The target is a helix-turn-helix DNA-binding domain protein, possibly represented here by a single domain. The site spans helices, strands and loops, and mixes acidic and basic side chains with a few hydrophobic ones. The binder was an antibody Fv. All structures and outcomes described here came from model predictions, not experiments.

Target sequence: MSETQWRLRDVDNRGPDGEPHEVTGAPKDLIAYLDGPVRRDLIGAQGAELLTQLIAACNDGDMATARTVGPKLSIYTEEVAP

Starting design: VH: DVQLQESGPSLVKPSQTLSLTCSVTGDSISFGLWSWIRKFPGNRLEYMGYVRSKGRTNYNPSLKSRISITRDTSKNQYYLDLNSVTTEDTATYYCANGNFDYWGQGTLVTVSA VL: DIVLTQSPATLSVTPGNSVSLSCRASQSVSDYLHWYQQKSHESPRLLIKYASTLESGIPSRFRGRGRGTRFRLSINSVETEDFGMYFCQQDKKDPLTFGGGTKLEIK

Numbering runs sequentially along each chain rather than following an antibody scheme. Binder residues are marked VH or VL, and unmarked residues belong to the target. At the start, VH F31 rested against Q46, L50 and K72, while VL Y32 lay across R7, R9 and E22.

## Candidate 1: VL D94W

Computed scoring of VL D94W placed it about level with the starting design, which was retained. The aspartate, in CDR-L3, had formed a salt bridge with R14. Tryptophan instead packed against R14 and G18 and made a backbone hydrogen bond with G18, apparently a fair exchange.

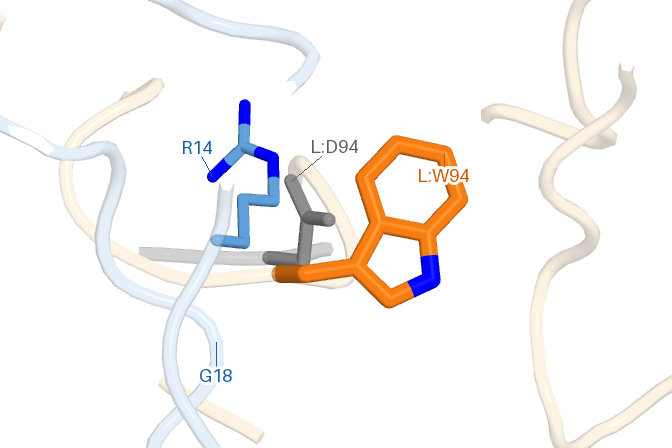
VL D94W beside R14 and G18, with the old side chain gray, the new one orange and target residues blue. Here and below, any dashes link polar atoms that lie close in one sampled model; the text counts only contacts that most of the models share.

## Candidate 2: VL T53K

The VL T53K variant's affinity was estimated to be higher than the starting design's, making it the best design so far. In CDR-L2, threonine had made no lasting contact. The longer, positive lysine reached E78, packing against it and forming a salt bridge, and hydrogen-bonded to the E79 backbone. Engaging this acidic strand probably explained the gain.

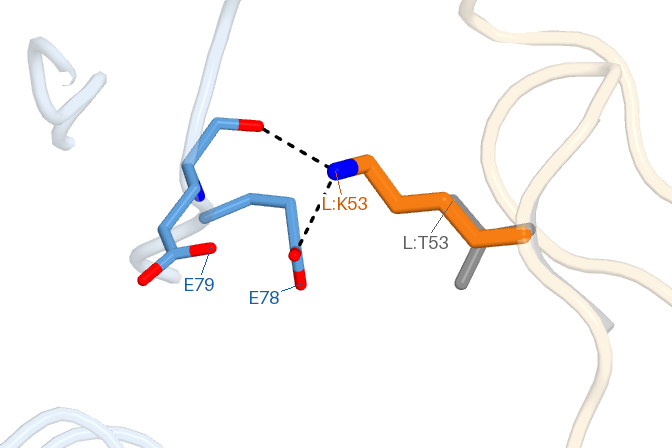
VL T53K with target E78 and E79.

## Candidate 3: VH L33F, VH N99D, VL Y32W, VL K93E

For this binder, VH L33F and N99D with VL Y32W and K93E were predicted to hinder binding severely, and were dropped. The original residues had touched S74, Y76, the R7/R9/E22 patch and E19, respectively. The variant could not be placed reliably, so its contacts were unknown. Reversing the charge that had paired with E19 was one possible cause among several.

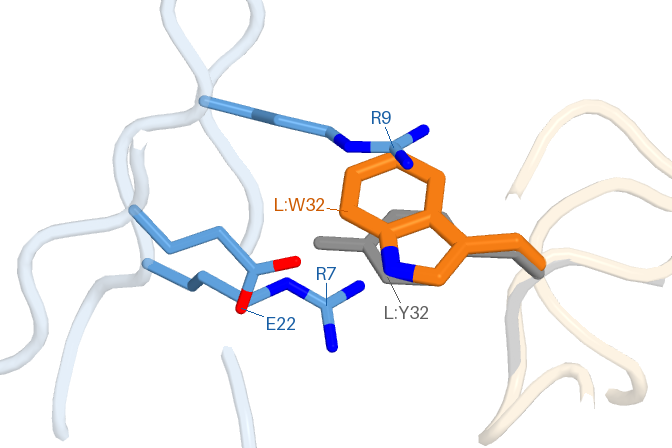
VL Y32W, laid onto the earlier design's pose, with target R7, R9 and E22.

## Candidate 4: VL K93R

Introduced into the best design so far, VL K93R produced a predicted gain in binding and was kept. Arginine packed against E19 and formed a salt bridge with it, just as lysine had, so the local contacts did not explain the gain. Elsewhere, VH K54 picked up interactions with D41 and I43, which may have contributed.

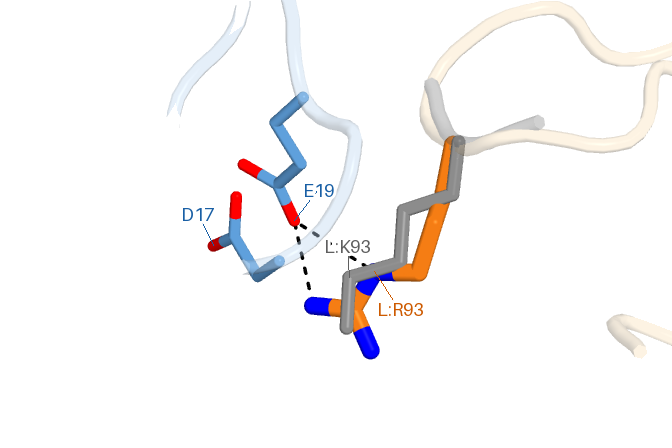
VL K93R with target D17 and E19.

## Candidate 5: VH R52N

Modelling placed VH R52N roughly level with the best design so far, and it was not adopted. The CDR-H2 arginine had packed against D12 and formed a salt bridge with it. Asparagine offered a hydrogen bond instead, suggesting that a neutral polar partner could serve D12 about as well.

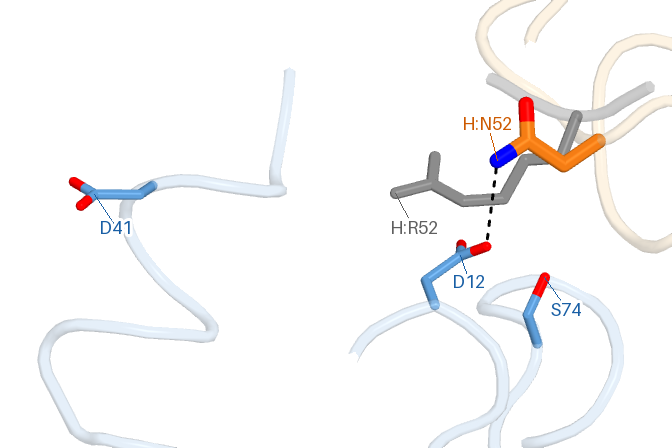
VH R52N with target D12, D41 and S74.

## Candidate 6: VL K53T, L54R, R93K, D94L

With VL K53T, L54R, R93K and D94L, affinity was estimated to be far below that of the best design so far, and the set was discarded. It undid both earlier gains, removed the acid facing R14 and altered a position with no regular target contact. No dependable pose emerged, and the loss could not be assigned to one mutation.

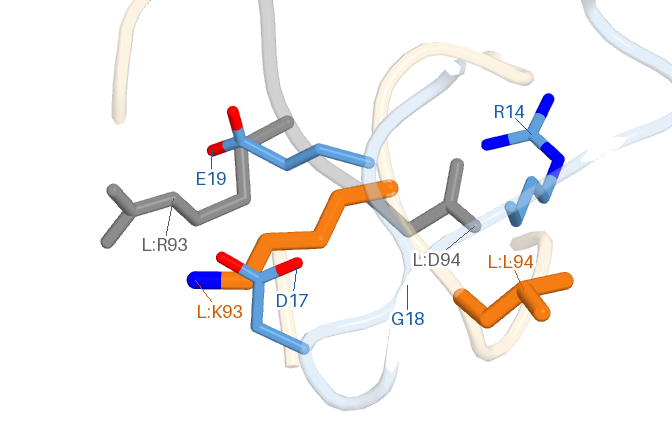
VL R93K and D94L with target R14, D17, G18 and E19.

## Candidate 7: VH N58F, VH G98Y, VL Y50A, VL D94N

Together, VH N58F and G98Y with VL Y50A and D94N were expected to hinder binding greatly, and none was kept. VH Y98, in CDR-H3, packed against V11 and Y76 and hydrogen-bonded to R14, where glycine had only grazed Y76. However, VH F58 found no stable partner, VL A50 gave up most of the packing on E78, and VL N94 lost the R14 salt bridge. VH K54 also let go of D41 and I43. These losses seemed to outweigh the new contacts.

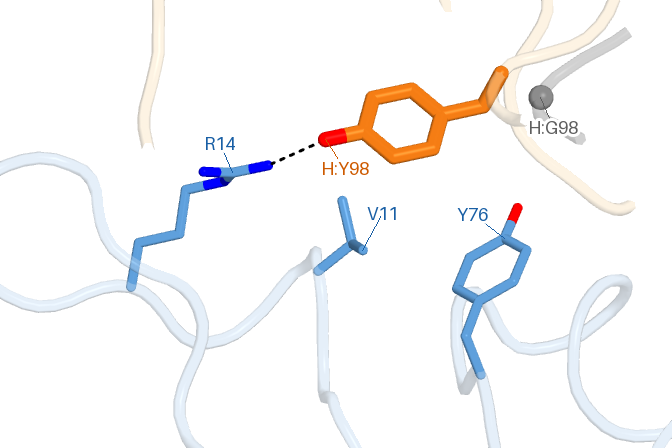
VH G98Y with target V11, R14 and Y76.

## Candidate 8: VH R52E, VL Y32F, VL R93K, VL D94L

Introducing VH R52E with VL Y32F, R93K and D94L produced a large predicted loss, leaving the best design so far unchanged. VH E52 put a negative charge beside D12, replacing attraction with likely repulsion. VL F32 kept its packing but, lacking a hydroxyl, lost the hydrogen bonds to R7 and E22. VL K93 still paired with E19, while VL L94 traded the R14 salt bridge for packing. Several of these changes could have shared the cost.

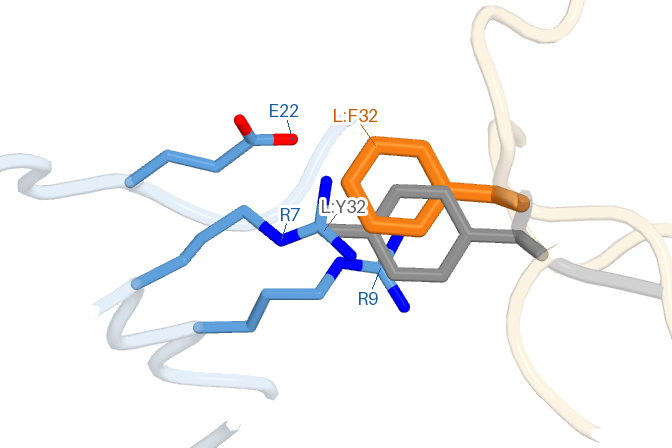
VL Y32F with target R7, R9 and E22.

## Candidate 9: VH G32R, VH S53Y, VL Y50M, VL D94E

The computed ranking put VH G32R and S53Y with VL Y50M and D94E far below the best design so far, so they were set aside. VH G32 had made a backbone hydrogen bond with K72, whereas arginine merely brushed its surroundings. The pose shifted, and VH F31 lost L50 and K72. VL M50 no longer packed on E78. Although VH Y53 reached L42, and VL E94 kept the R14 salt bridge while adding G18 contacts, these apparently could not compensate.

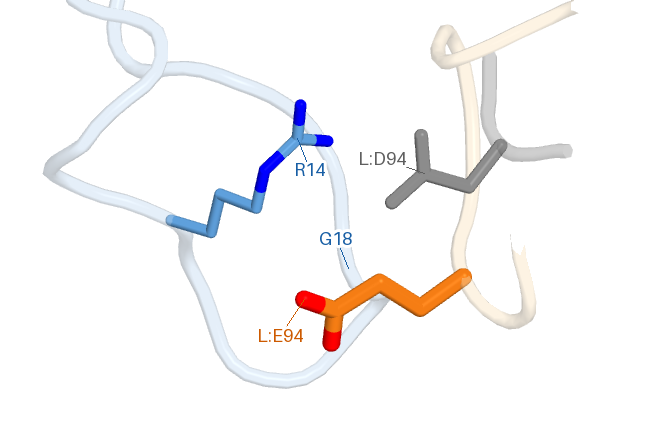
VL D94E with target R14 and G18.

## Candidate 10: VL K53T

The VL K53T variant's estimated affinity was lower than that of the best design so far, so lysine stayed. Threonine lost the contacts with E78 and E79. This isolated reversal supported the lysine's value, even though it sat near the similarly charged R67.

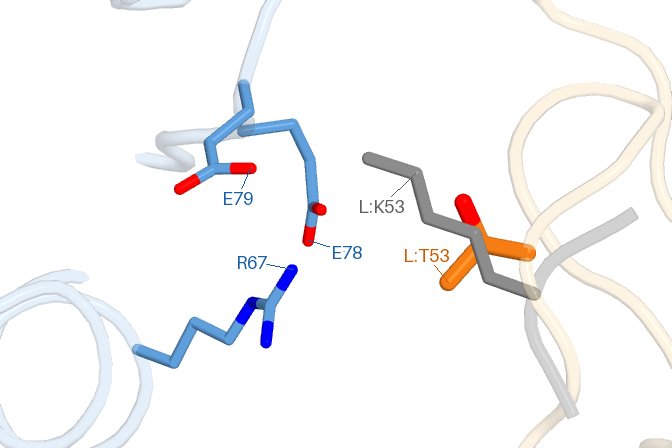
VL K53T with target R67, E78 and E79.

## Candidate 11: VL D94S

For this binder, VL D94S was predicted to hinder binding and was not kept. Serine gave up the R14 salt bridge and only skimmed R14 and G18. Unlike tryptophan earlier, it was probably too small to replace the charge pair with packing.

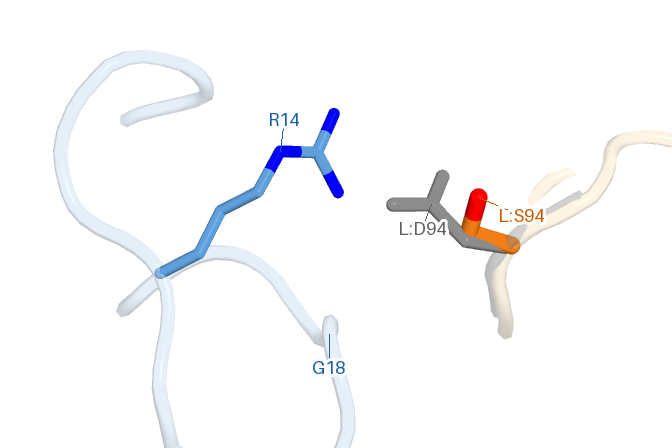
VL D94S with target R14 and G18.

## Candidate 12: VH S53L

Placed in the best design so far, VH S53L produced essentially no change in modelled binding and was not adopted. In CDR-H2, serine had lightly touched I43, and leucine just as lightly touched L42. The added hydrophobic surface seemed to find little to cover.

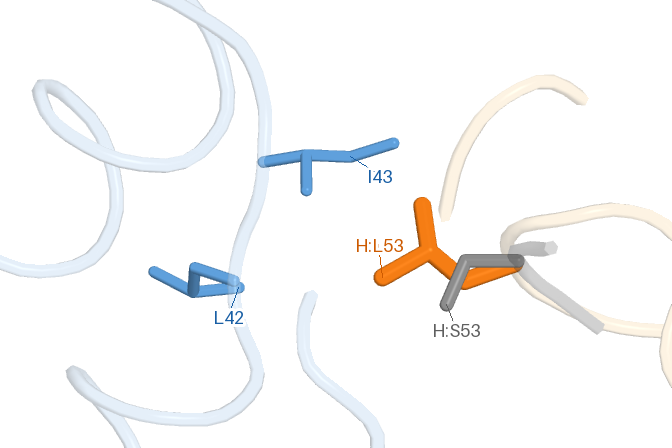
VH S53L with target L42 and I43.

## Candidate 13: VH L33Q, VH R52N, VH S53L, VL D94W

Modelling placed VH L33Q, R52N and S53L with VL D94W above the best design so far, and all four were carried forward. In CDR-H1, leucine had packed on V11. Glutamine kept that contact and both packed against and hydrogen-bonded to S74 and Y76, suiting this partly polar surface. VH N52 hydrogen-bonded to D12, VH L53 now packed on L73, and VL W94 covered R14 and G18. Nearby, VL R93 gained contacts with D17 and G18.

Three of these mutations had looked neutral alone. That made VH L33Q a tempting explanation, but it was never isolated, and the mutations may have worked together.

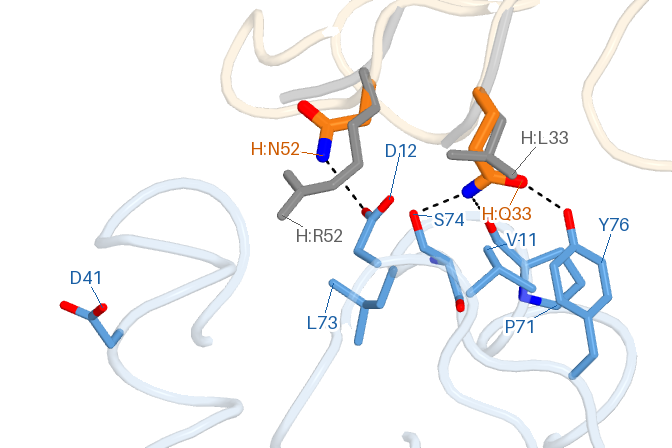
VH L33Q and R52N with target V11, D12, D41, P71, L73, S74 and Y76.

## Candidate 14: VL R93F

The VL R93F variant's affinity was estimated to be close to that of the best design so far, and arginine was retained. Phenylalanine still packed on E19, but lost the salt bridge and the contacts with D17 and G18. The contacts did not explain this tolerance, though it suggested that positive charge was dispensable here.

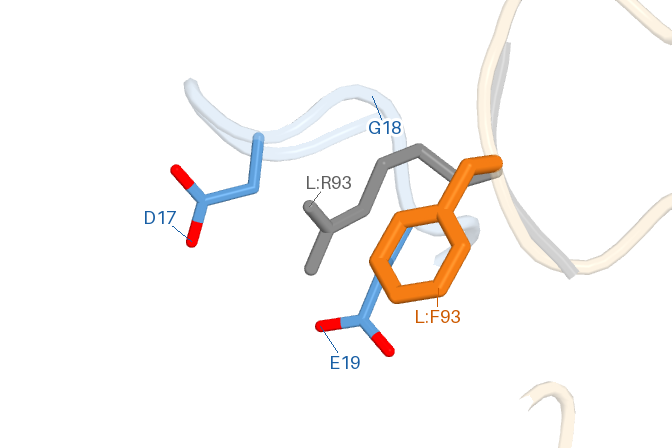
VL R93F with target D17, G18 and E19.

## Candidate 15: VH Q33S, VH K54V, VL Y32W, VL W94K

In combination, VH Q33S and K54V with VL Y32W and W94K were predicted to hinder binding sharply, and were dropped. VH S33 kept only the S74 hydrogen bond, and VH V54 exchanged a hydrogen bond to the D41 backbone for packing on I43. VL W32 packed on R9 and P20 but lost tyrosine's hydrogen bonds to R7, R9 and E22. VL K94 held G18 but not R14, and VL D91 and VL K92 lost their backbone hydrogen bonds to R9. This widespread loss of polar contacts probably drove the result.

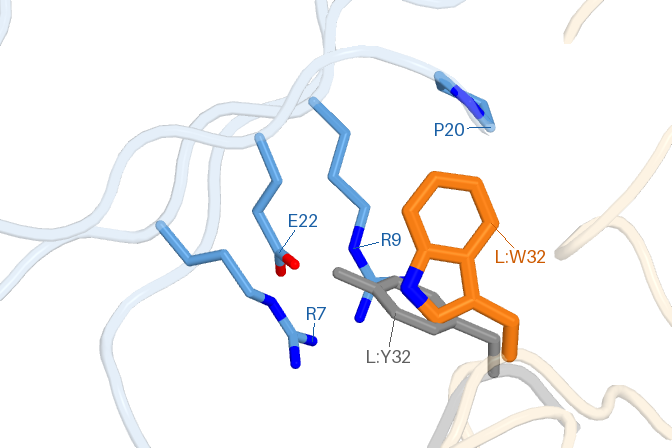
VL Y32W with target R7, R9, P20 and E22.

## Candidate 16: VH Y50A

Introduced into the best design so far, VH Y50A produced no appreciable change in predicted binding and was not adopted. Alanine lost the CDR-H2 tyrosine's hydrogen bond to D12. VH Q33 then bonded to D12 in place of Y76, a rearrangement that may have cushioned the loss.

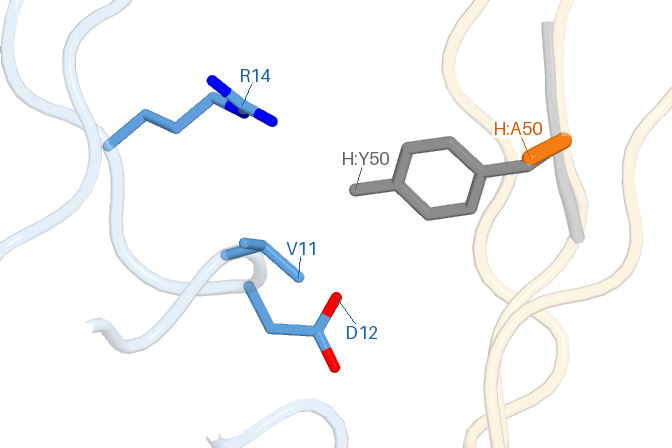
VH Y50A with target V11, D12 and R14.

## Candidate 17: VH Q33L, VL K53T, VL R93K, VL W94N

The computed ranking put VH Q33L with VL K53T, R93K and W94N below the best design so far, and none was kept. VH L33 packed on V11 and S74 without glutamine's hydrogen bonds, VL T53 lost E78 and E79, and VL K93 kept only packing on E19. VL N94 still engaged R14 and G18. VL K53T had been unfavorable alone, so the decline could not establish glutamine's contribution.

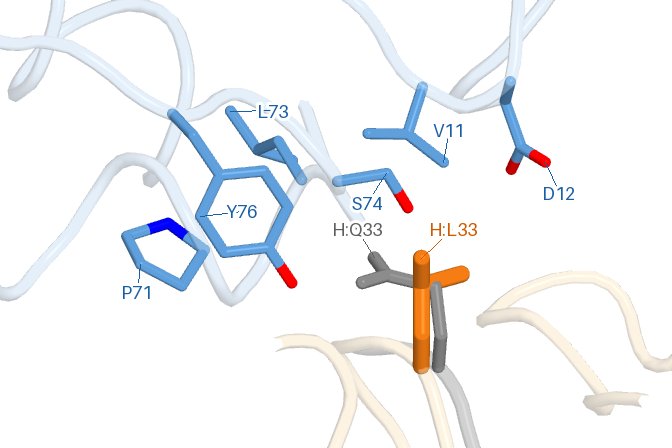
VH Q33L with target V11, D12, P71, L73, S74 and Y76.

## Candidate 18: VL D91Y

The VL D91Y variant's affinity was estimated to be far lower than that of the best design so far, so aspartate stayed. Tyrosine preserved this CDR-L3 position's backbone hydrogen bond to R9 but lost the salt bridge. VL K92 also lost its bond to R9, and VH Q33 loosened its hold on S74 and Y76. Losing the charge, adding bulk, or both could have been responsible.

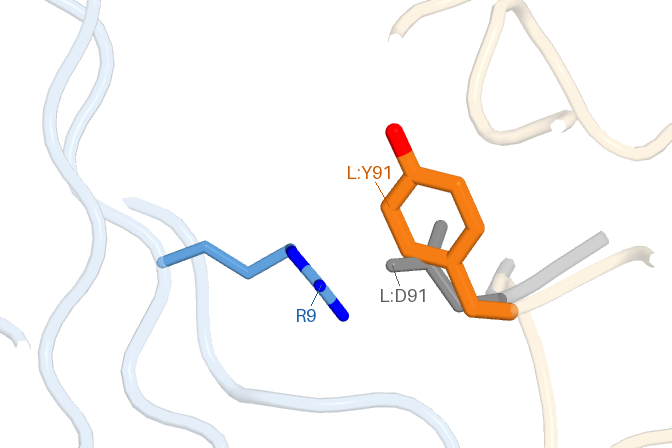
VL D91Y with target R9.

## What the target wants from a binder

The overall best was candidate 13, carrying VH L33Q, R52N and S53L with VL T53K, K93R and D94W. It was predicted to bind far better than the starting design, with a confidently modelled interface.

Final design: VH: DVQLQESGPSLVKPSQTLSLTCSVTGDSISFGQWSWIRKFPGNRLEYMGYVNLKGRTNYNPSLKSRISITRDTSKNQYYLDLNSVTTEDTATYYCANGNFDYWGQGTLVTVSA VL: DIVLTQSPATLSVTPGNSVSLSCRASQSVSDYLHWYQQKSHESPRLLIKYASKLESGIPSRFRGRGRGTRFRLSINSVETEDFGMYFCQQDKRWPLTFGGGTKLEIK

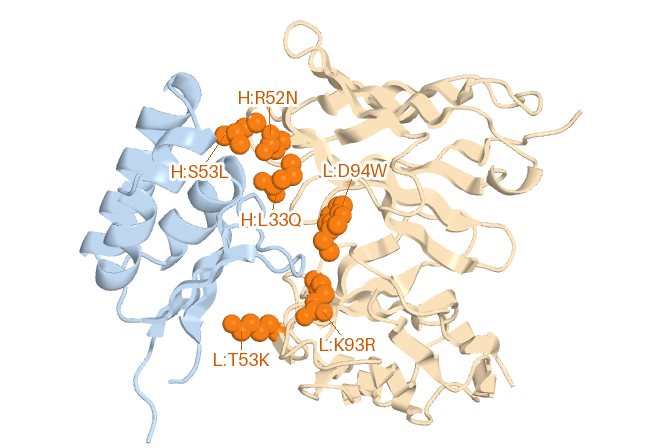
The whole final complex, with the target pale blue, the binder pale orange and side chains that differ from the start as orange spheres.

The predictions most clearly favored aspartate at VL 91 to pair with R9, and lysine at VL 53 to reach E78 and E79. At VL 94, they favored either aspartate's charge or tryptophan's broad surface against R14. At VL 93, arginine beside E19 outperformed lysine, although phenylalanine later did about as well. VH 52 could meet D12 with arginine or asparagine.

With less direct evidence, the predictions favored glutamine at VH 33 for S74 and Y76, leucine at VH 53 against L73, and tyrosines at VL 32 and VL 50 for the target's charged strands. The best design also kept VH F31 against Q46, L50 and K72, and VH G32 bonded to the K72 backbone.

The predictions argued against tyrosine at VL 91, threonine at VL 53 and serine at VL 94. Acids facing D12 or E19, a large residue at VH 32, and other aromatics at VL 32 also looked risky, but appeared only in combinations, so their individual costs remained uncertain.